Interviewer: Which surface does this minibinder cover on its target, a carrier domain-containing protein from Fibrisoma?

The target sequence is MTNDFDMTDSMNAPVRRMLREMGVRQEALTNEADLTLDLGLDSLDRIDLLVQLEIRYGIRIVDQEWHRLHTIRQMEYYVAEQIGRKRCLTSSLVKADIETAA

The starting binder is PPEEFMRLLKAAERNAESMEAFISFLDFLEREGEMPKYLPIVRRNRPKLRPNHREYKRRRAAQ

Backbone model:
Amino acid sequence: MTNDFDMTDSMNAPVRRMLREMGVRQEALTNEADLTLDLGLDSLDRIDLLVQLEIRYGIRIVDQEWHRLHTIRQMEYYVAEQIGRKRCLTSSLVKADIETAA
Amino acid sequence: PPEEFMRLLKAAERNAESMEAFISFLDFLEREGEMPKYLPIVRRNRPKLRPNHREYKRRRAAQ
């Protein structure tokens, strides 16, 4: 039985998109796939992925945080957070000026 | 200074057999927390490294 009911929209997610563009087979891009153990990405592959994500999505990725991420699910969550933090940070700067006490 | 890094990088640019040593050194730099110092250089040389990196991975997959 396939798990067609996983509606995370993971096929359009940033990390999966970049991995496909880097040549990884779509069938290998599961949430539980380990970038190194399952996808065979080495340090150069991971650097390439990092650079492509930064360029494509206009975000900054910290190397030290990146090395903690092992699966596609973990990486997708981190990347989505970075995209959202950039947008939220702009809004929070305005809000922080108003709510300095708390 | 990064003399060994540059030697391994240049060797990896020339042939796929040298790629394993370079990648192993990158893994070491990552563990030591030194990758940020070298990341700009790796980024800059990615196009020259890519053909041999692909060949290296093809050879590993064939084993």

Designer: It covers a mostly helical patch where acidic side chains flank the target's hydrophobic Leu44, Ile47 and Val51. The binder presents its second and third helices to it. All structures and binding outcomes here are computed estimates, and none has been measured.

Interviewer: What happens with I23N and K57N together?

Designer: Binder Ile23 rests against target Asp42, while binder Lys57 forms a salt bridge with target Asp45 and hydrogen-bonds to the target's Gly40 backbone. The variant is predicted to bind far more weakly. No reliable pose emerges, and neither replacement can be blamed alone.

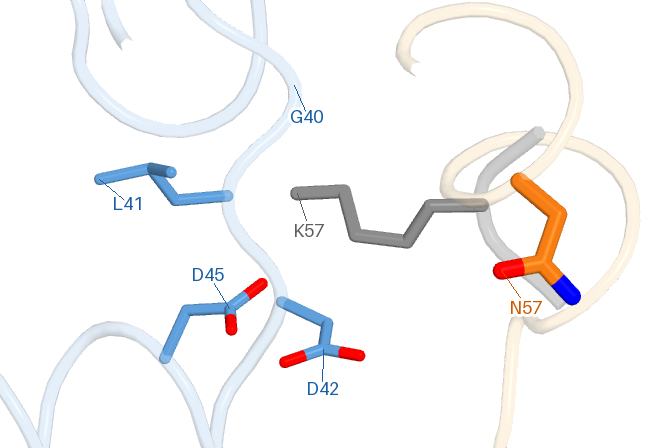
K57N near target Gly40, Asp42 and Asp45, with the old side chain gray, the new one orange and target residues blue. Each close-up shows one of several predicted models, with close polar atoms joined by dashes; only those that persist from model to model count as bonds in the text.

Interviewer: And R43F with K57T?

Designer: Binder Arg43 touches target Val51 and pairs with target Glu54, as Lys57 does with Asp45. The calculation strongly disfavors this variant and cannot place it with confidence. Removing both positive charges may suit this acidic surface poorly.

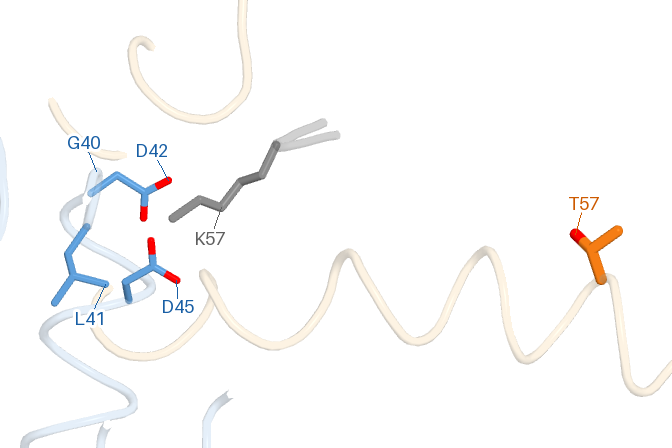
K57T near target Asp42 and Asp45, with the variant laid onto the earlier design's pose.

Interviewer: What about M35L?

Designer: Binder Met35 lies against target Ile47. With leucine, the design is predicted to bind much more tightly and becomes the current lead. Leu35 contacts target Trp66, as do binder Leu39 and Glu30, the latter trading its hydrogen bond to target Ser43 for one to Trp66. The branched side chain probably helps the binder settle around that aromatic ring.

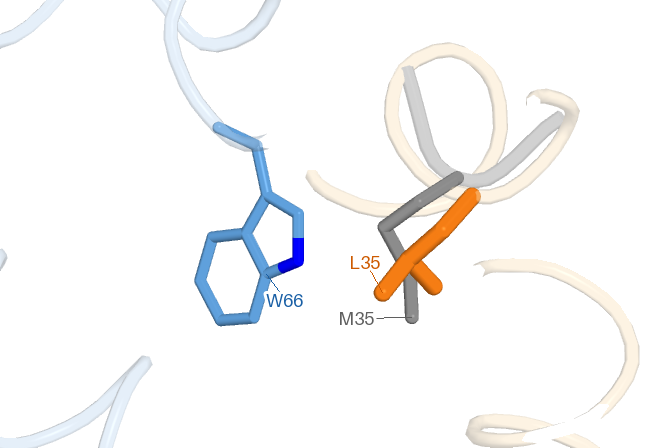
M35L beside target Trp66, with the old binder laid onto the new pose.

Interviewer: How do D27M and R46P fare on that background?

Designer: Binder Asp27 hydrogen-bonds to target Ser43, and binder Arg46 meets the target's Val51 and pairs with its Asp48. Predicted binding is far weaker, with no dependable pose. Proline plausibly disrupts the third helix, though its effect is not isolated.

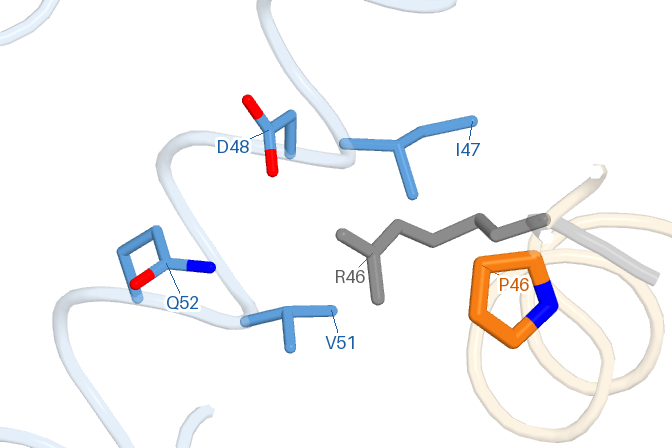
R46P near target Ile47, Asp48 and Val51.

Interviewer: What does L39D do?

Designer: Binder Leu39 nestles among target Ile47, Asp63 and Trp66. Aspartate is heavily disfavored by the calculation, leaving the binder's placement uncertain. Burying a negative charge between hydrophobic groups and beside another acid is probably costly.

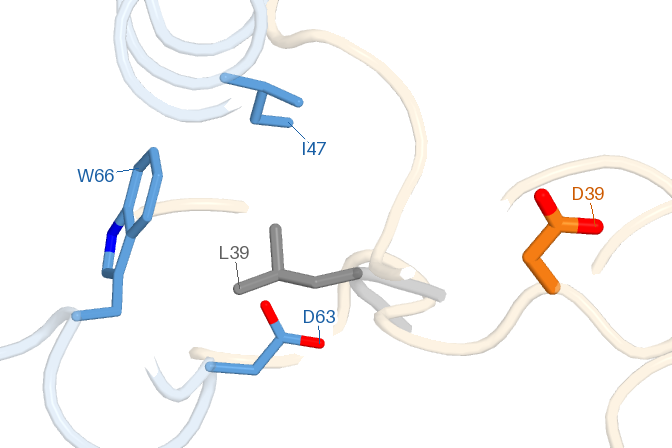
L39D near target Ile47, Asp63 and Trp66, with the variant laid onto the earlier pose.

Interviewer: Suppose I23V is combined with E30M?

Designer: In the current lead, Ile23 touches target Asp42 and Leu44, while Glu30 pairs with target Arg46 and hydrogen-bonds to target Trp66. This variant is predicted to bind much more weakly. Val23 keeps only Asp42, Met30 merely grazes target Ser43, and binder Leu35 and Leu39 lose Trp66. Releasing the tryptophan may matter, but either replacement could contribute.

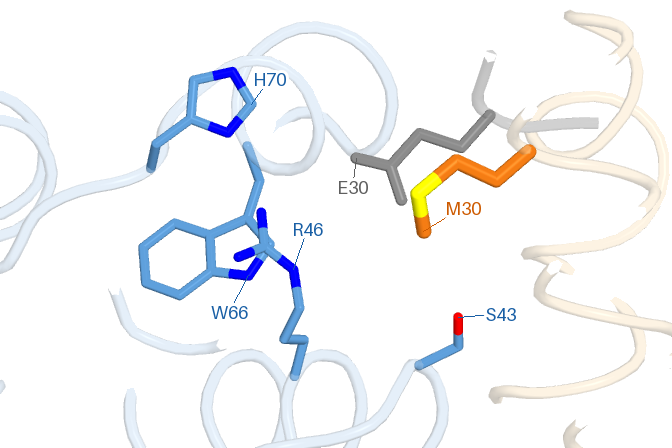
E30M near target Ser43, Arg46 and Trp66.

Interviewer: And I23K alone?

Designer: It replaces the same isoleucine beside target Asp42 and Leu44, and the calculation strongly disfavors it. Lys23 gains a salt bridge to Asp42, but the pose shifts. Despite new hydrogen bonds to target Ser43, binder Phe22 leaves Leu44, binder Leu26 leaves Ser43, and binder His53 loses its hydrogen bond to Asp42. The disturbance seems to outweigh the gains.

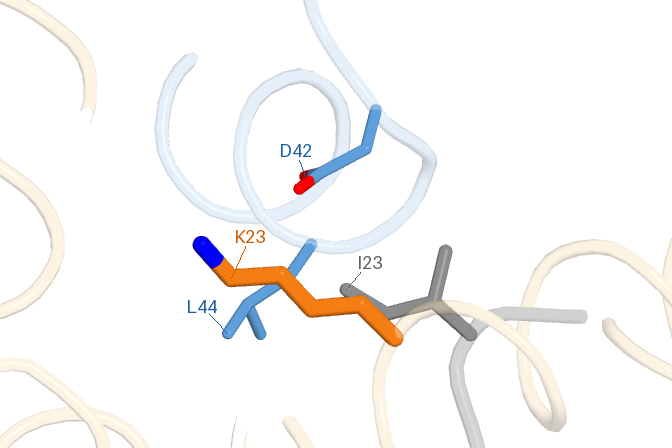
I23K beside target Asp42 and Leu44.

Interviewer: What about N45S with R46M?

Designer: Binder Asn45 has no lasting target contact, and binder Arg46 meets target Asp48 and Val51. The pair is predicted to bind more tightly and joins M35L in the current lead. Ser45 stays unengaged, while Met46 lies against target Leu44, Ile47 and Asp48. Binder Met19 and Leu49 also reach Leu44. Broader hydrophobic packing probably repays the lost salt bridge, although the replacements' effects cannot be separated.

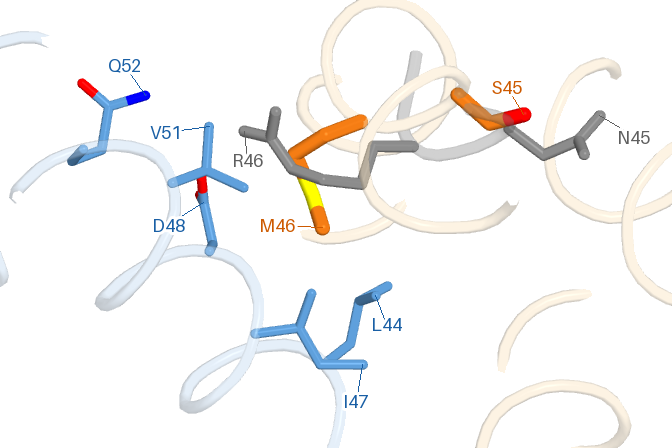
R46M and N45S, shown with target Leu44, Ile47, Asp48 and Val51.

Interviewer: How about L39K and R50H?

Designer: Binder Leu39 still touches target Ile47, Asp63 and Trp66, and binder Arg50 forms a salt bridge with target Asp48. Much weaker binding is predicted, without a trustworthy pose. A charge in the hydrophobic site, loss of the bridge, or both could be responsible.

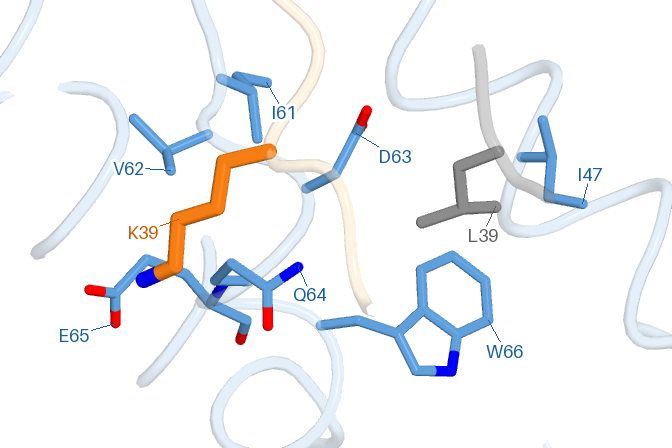
L39K near target Ile47, Asp63 and Trp66, with the variant laid onto the earlier pose.

Interviewer: What follows from M19I?

Designer: Binder Met19 contacts target Leu44. Predicted binding is about the same, so methionine stays. Ile19 also reaches Leu44, and binder Ile23 gains that contact as binder Met46 and Leu49 lose it. The packing appears simply to be redistributed.

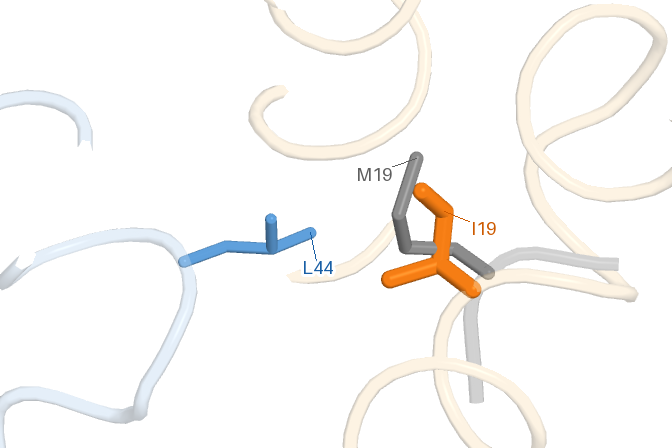
M19I beside target Leu44.

Interviewer: And D27L?

Designer: Binder Asp27 supplies a hydrogen bond to target Ser43. The calculation shows no real preference, and the current lead stands. Leu27 only brushes Ser43, but binder Glu30 now hydrogen-bonds to it, which may compensate.

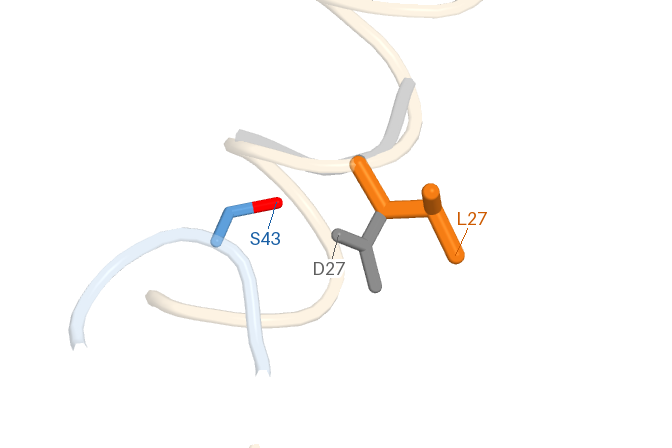
D27L beside target Ser43.

Interviewer: How does E30N compare?

Designer: Binder Glu30 engages target Arg46 and Trp66. The variant is predicted to bind about as tightly and is not carried forward. Asn30 loses the salt bridge but keeps the hydrogen bond to Trp66, which binder Pro36 now touches too. That bond may matter more than the charge.

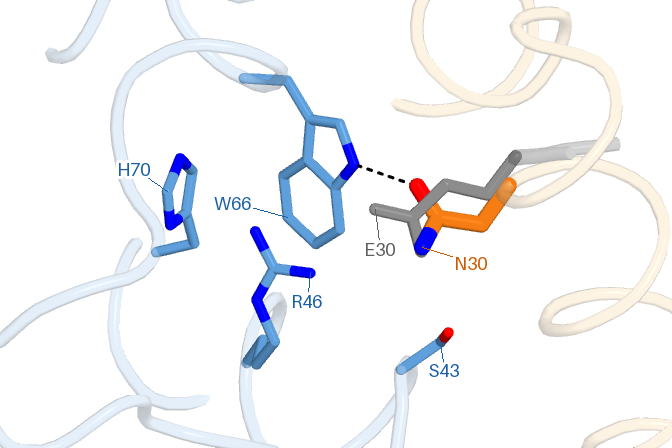
E30N near target Ser43, Arg46 and Trp66.

Interviewer: What does K48T change?

Designer: Binder Lys48 makes no persistent contact with the target. The prediction is essentially unchanged, and lysine stays. Threonine makes none either, so the position probably lies outside the interface.

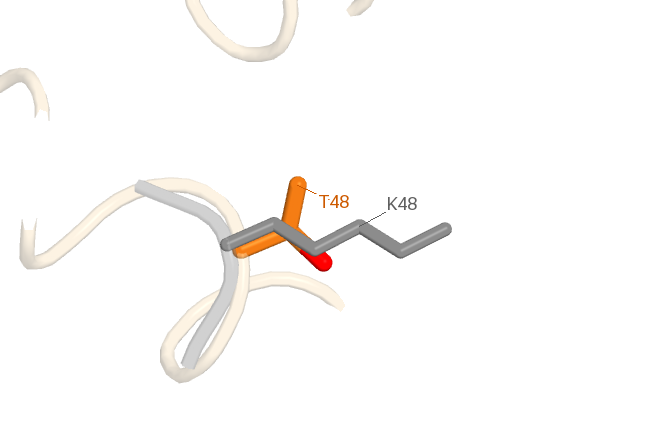
K48T, with no target residue close enough to be drawn.

Interviewer: What about P2L together with H53R?

Designer: Binder Pro2 sits in a loop without a regular target partner. Binder His53 hydrogen-bonds to target Asp42 and touches target Leu44 and Asp45. The calculation strongly disfavors the pair. Leu2 remains unengaged and Arg53 pairs with both acids, but binder Met19 and Leu49 lose Leu44, and binder Leu26 loses target Ser43. Despite some new contacts elsewhere, the longer arginine may unsettle the packing, though P2L cannot be excluded.

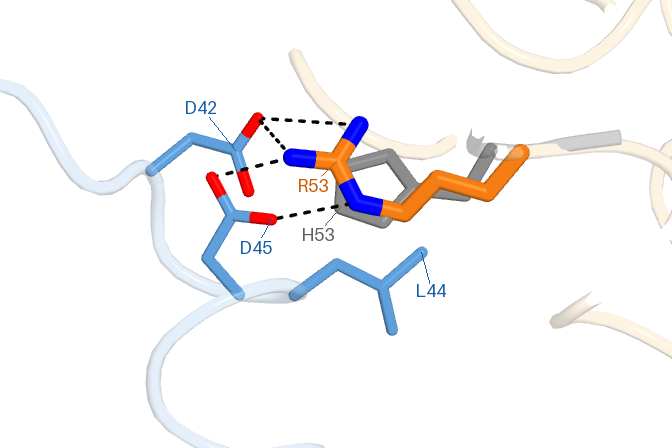
H53R near target Asp42, Leu44 and Asp45.

Interviewer: And K57E?

Designer: Binder Lys57 pairs with target Asp45. Reversing the charge leaves predicted binding about level, so the current lead remains. Glu57 sits near the like charges of target Asp42 and Asp45, but binder Arg54 gains a salt bridge to target Asp48, possibly offsetting the repulsion.

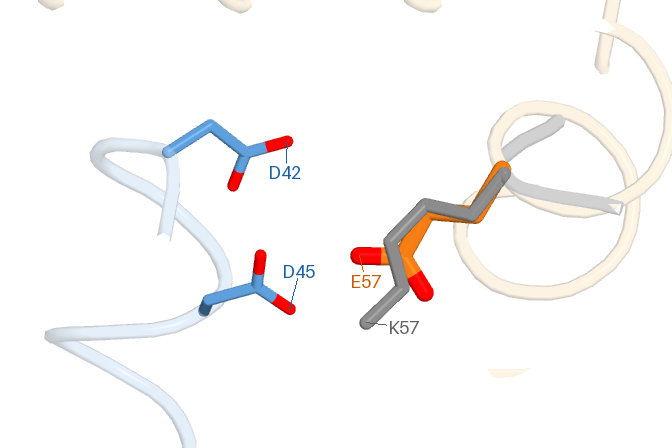
K57E near target Asp42 and Asp45.

Interviewer: What happens with R50F?

Designer: Binder Arg50 pairs with target Asp48. The phenylalanine variant is predicted to bind far more weakly. Its ring touches Asp48 without balancing the charge, while binder Leu49 loses target Leu44 and binder Glu30 loses packing against target Trp66. This acid probably needs a positive partner here.

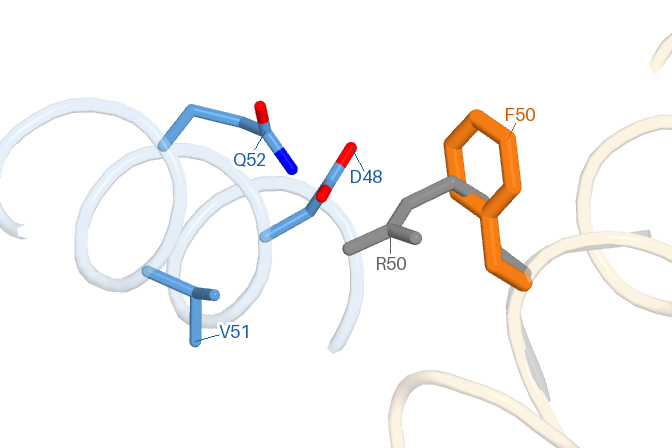
R50F near target Asp48, Val51 and Gln52.

Interviewer: Which design comes out best overall?

Designer: The one carrying M35L, N45S and R46M. It has a confidently modelled interface and is predicted to bind much more tightly than the start.

Its sequence is PPEEFMRLLKAAERNAESMEAFISFLDFLEREGELPKYLPIVRRSMPKLRPNHREYKRRRAAQ

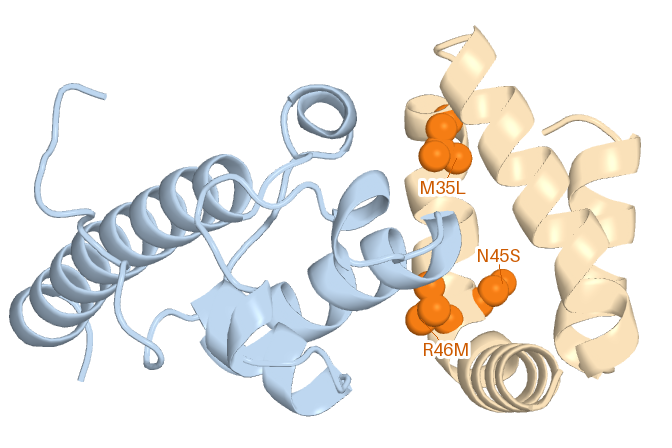
The final complex, with the target pale blue, the binder pale orange and side chains that differ from the start as orange spheres.

Interviewer: So what does this target want from a binder?

Designer: The predictions favor hydrophobic cover for the target's Leu44, Ile47 and Trp66. On the binder, Leu35 and Leu39 meet the tryptophan, Leu39, Val42 and Met46 cover the isoleucine, and Met19, Phe22, Met46 and Leu49 surround the leucine.

Around that core, they favor keeping binder Ile23 and His53 beside target Asp42, binder Arg50 opposite target Asp48, and a hydrogen-bonding side chain at binder position 30. Binder Arg43 near target Glu54 and Asp63 also looks useful, though the evidence for it and for His53 comes from paired replacements. Binder positions 19, 27, 48 and 57 each tolerate the lone replacement tried there.

The calculations argue against charge at binder position 39, lysine at 23, phenylalanine at 50 and probably proline within the third helix. They also suggest avoiding new salt bridges that come at the expense of the surrounding packing.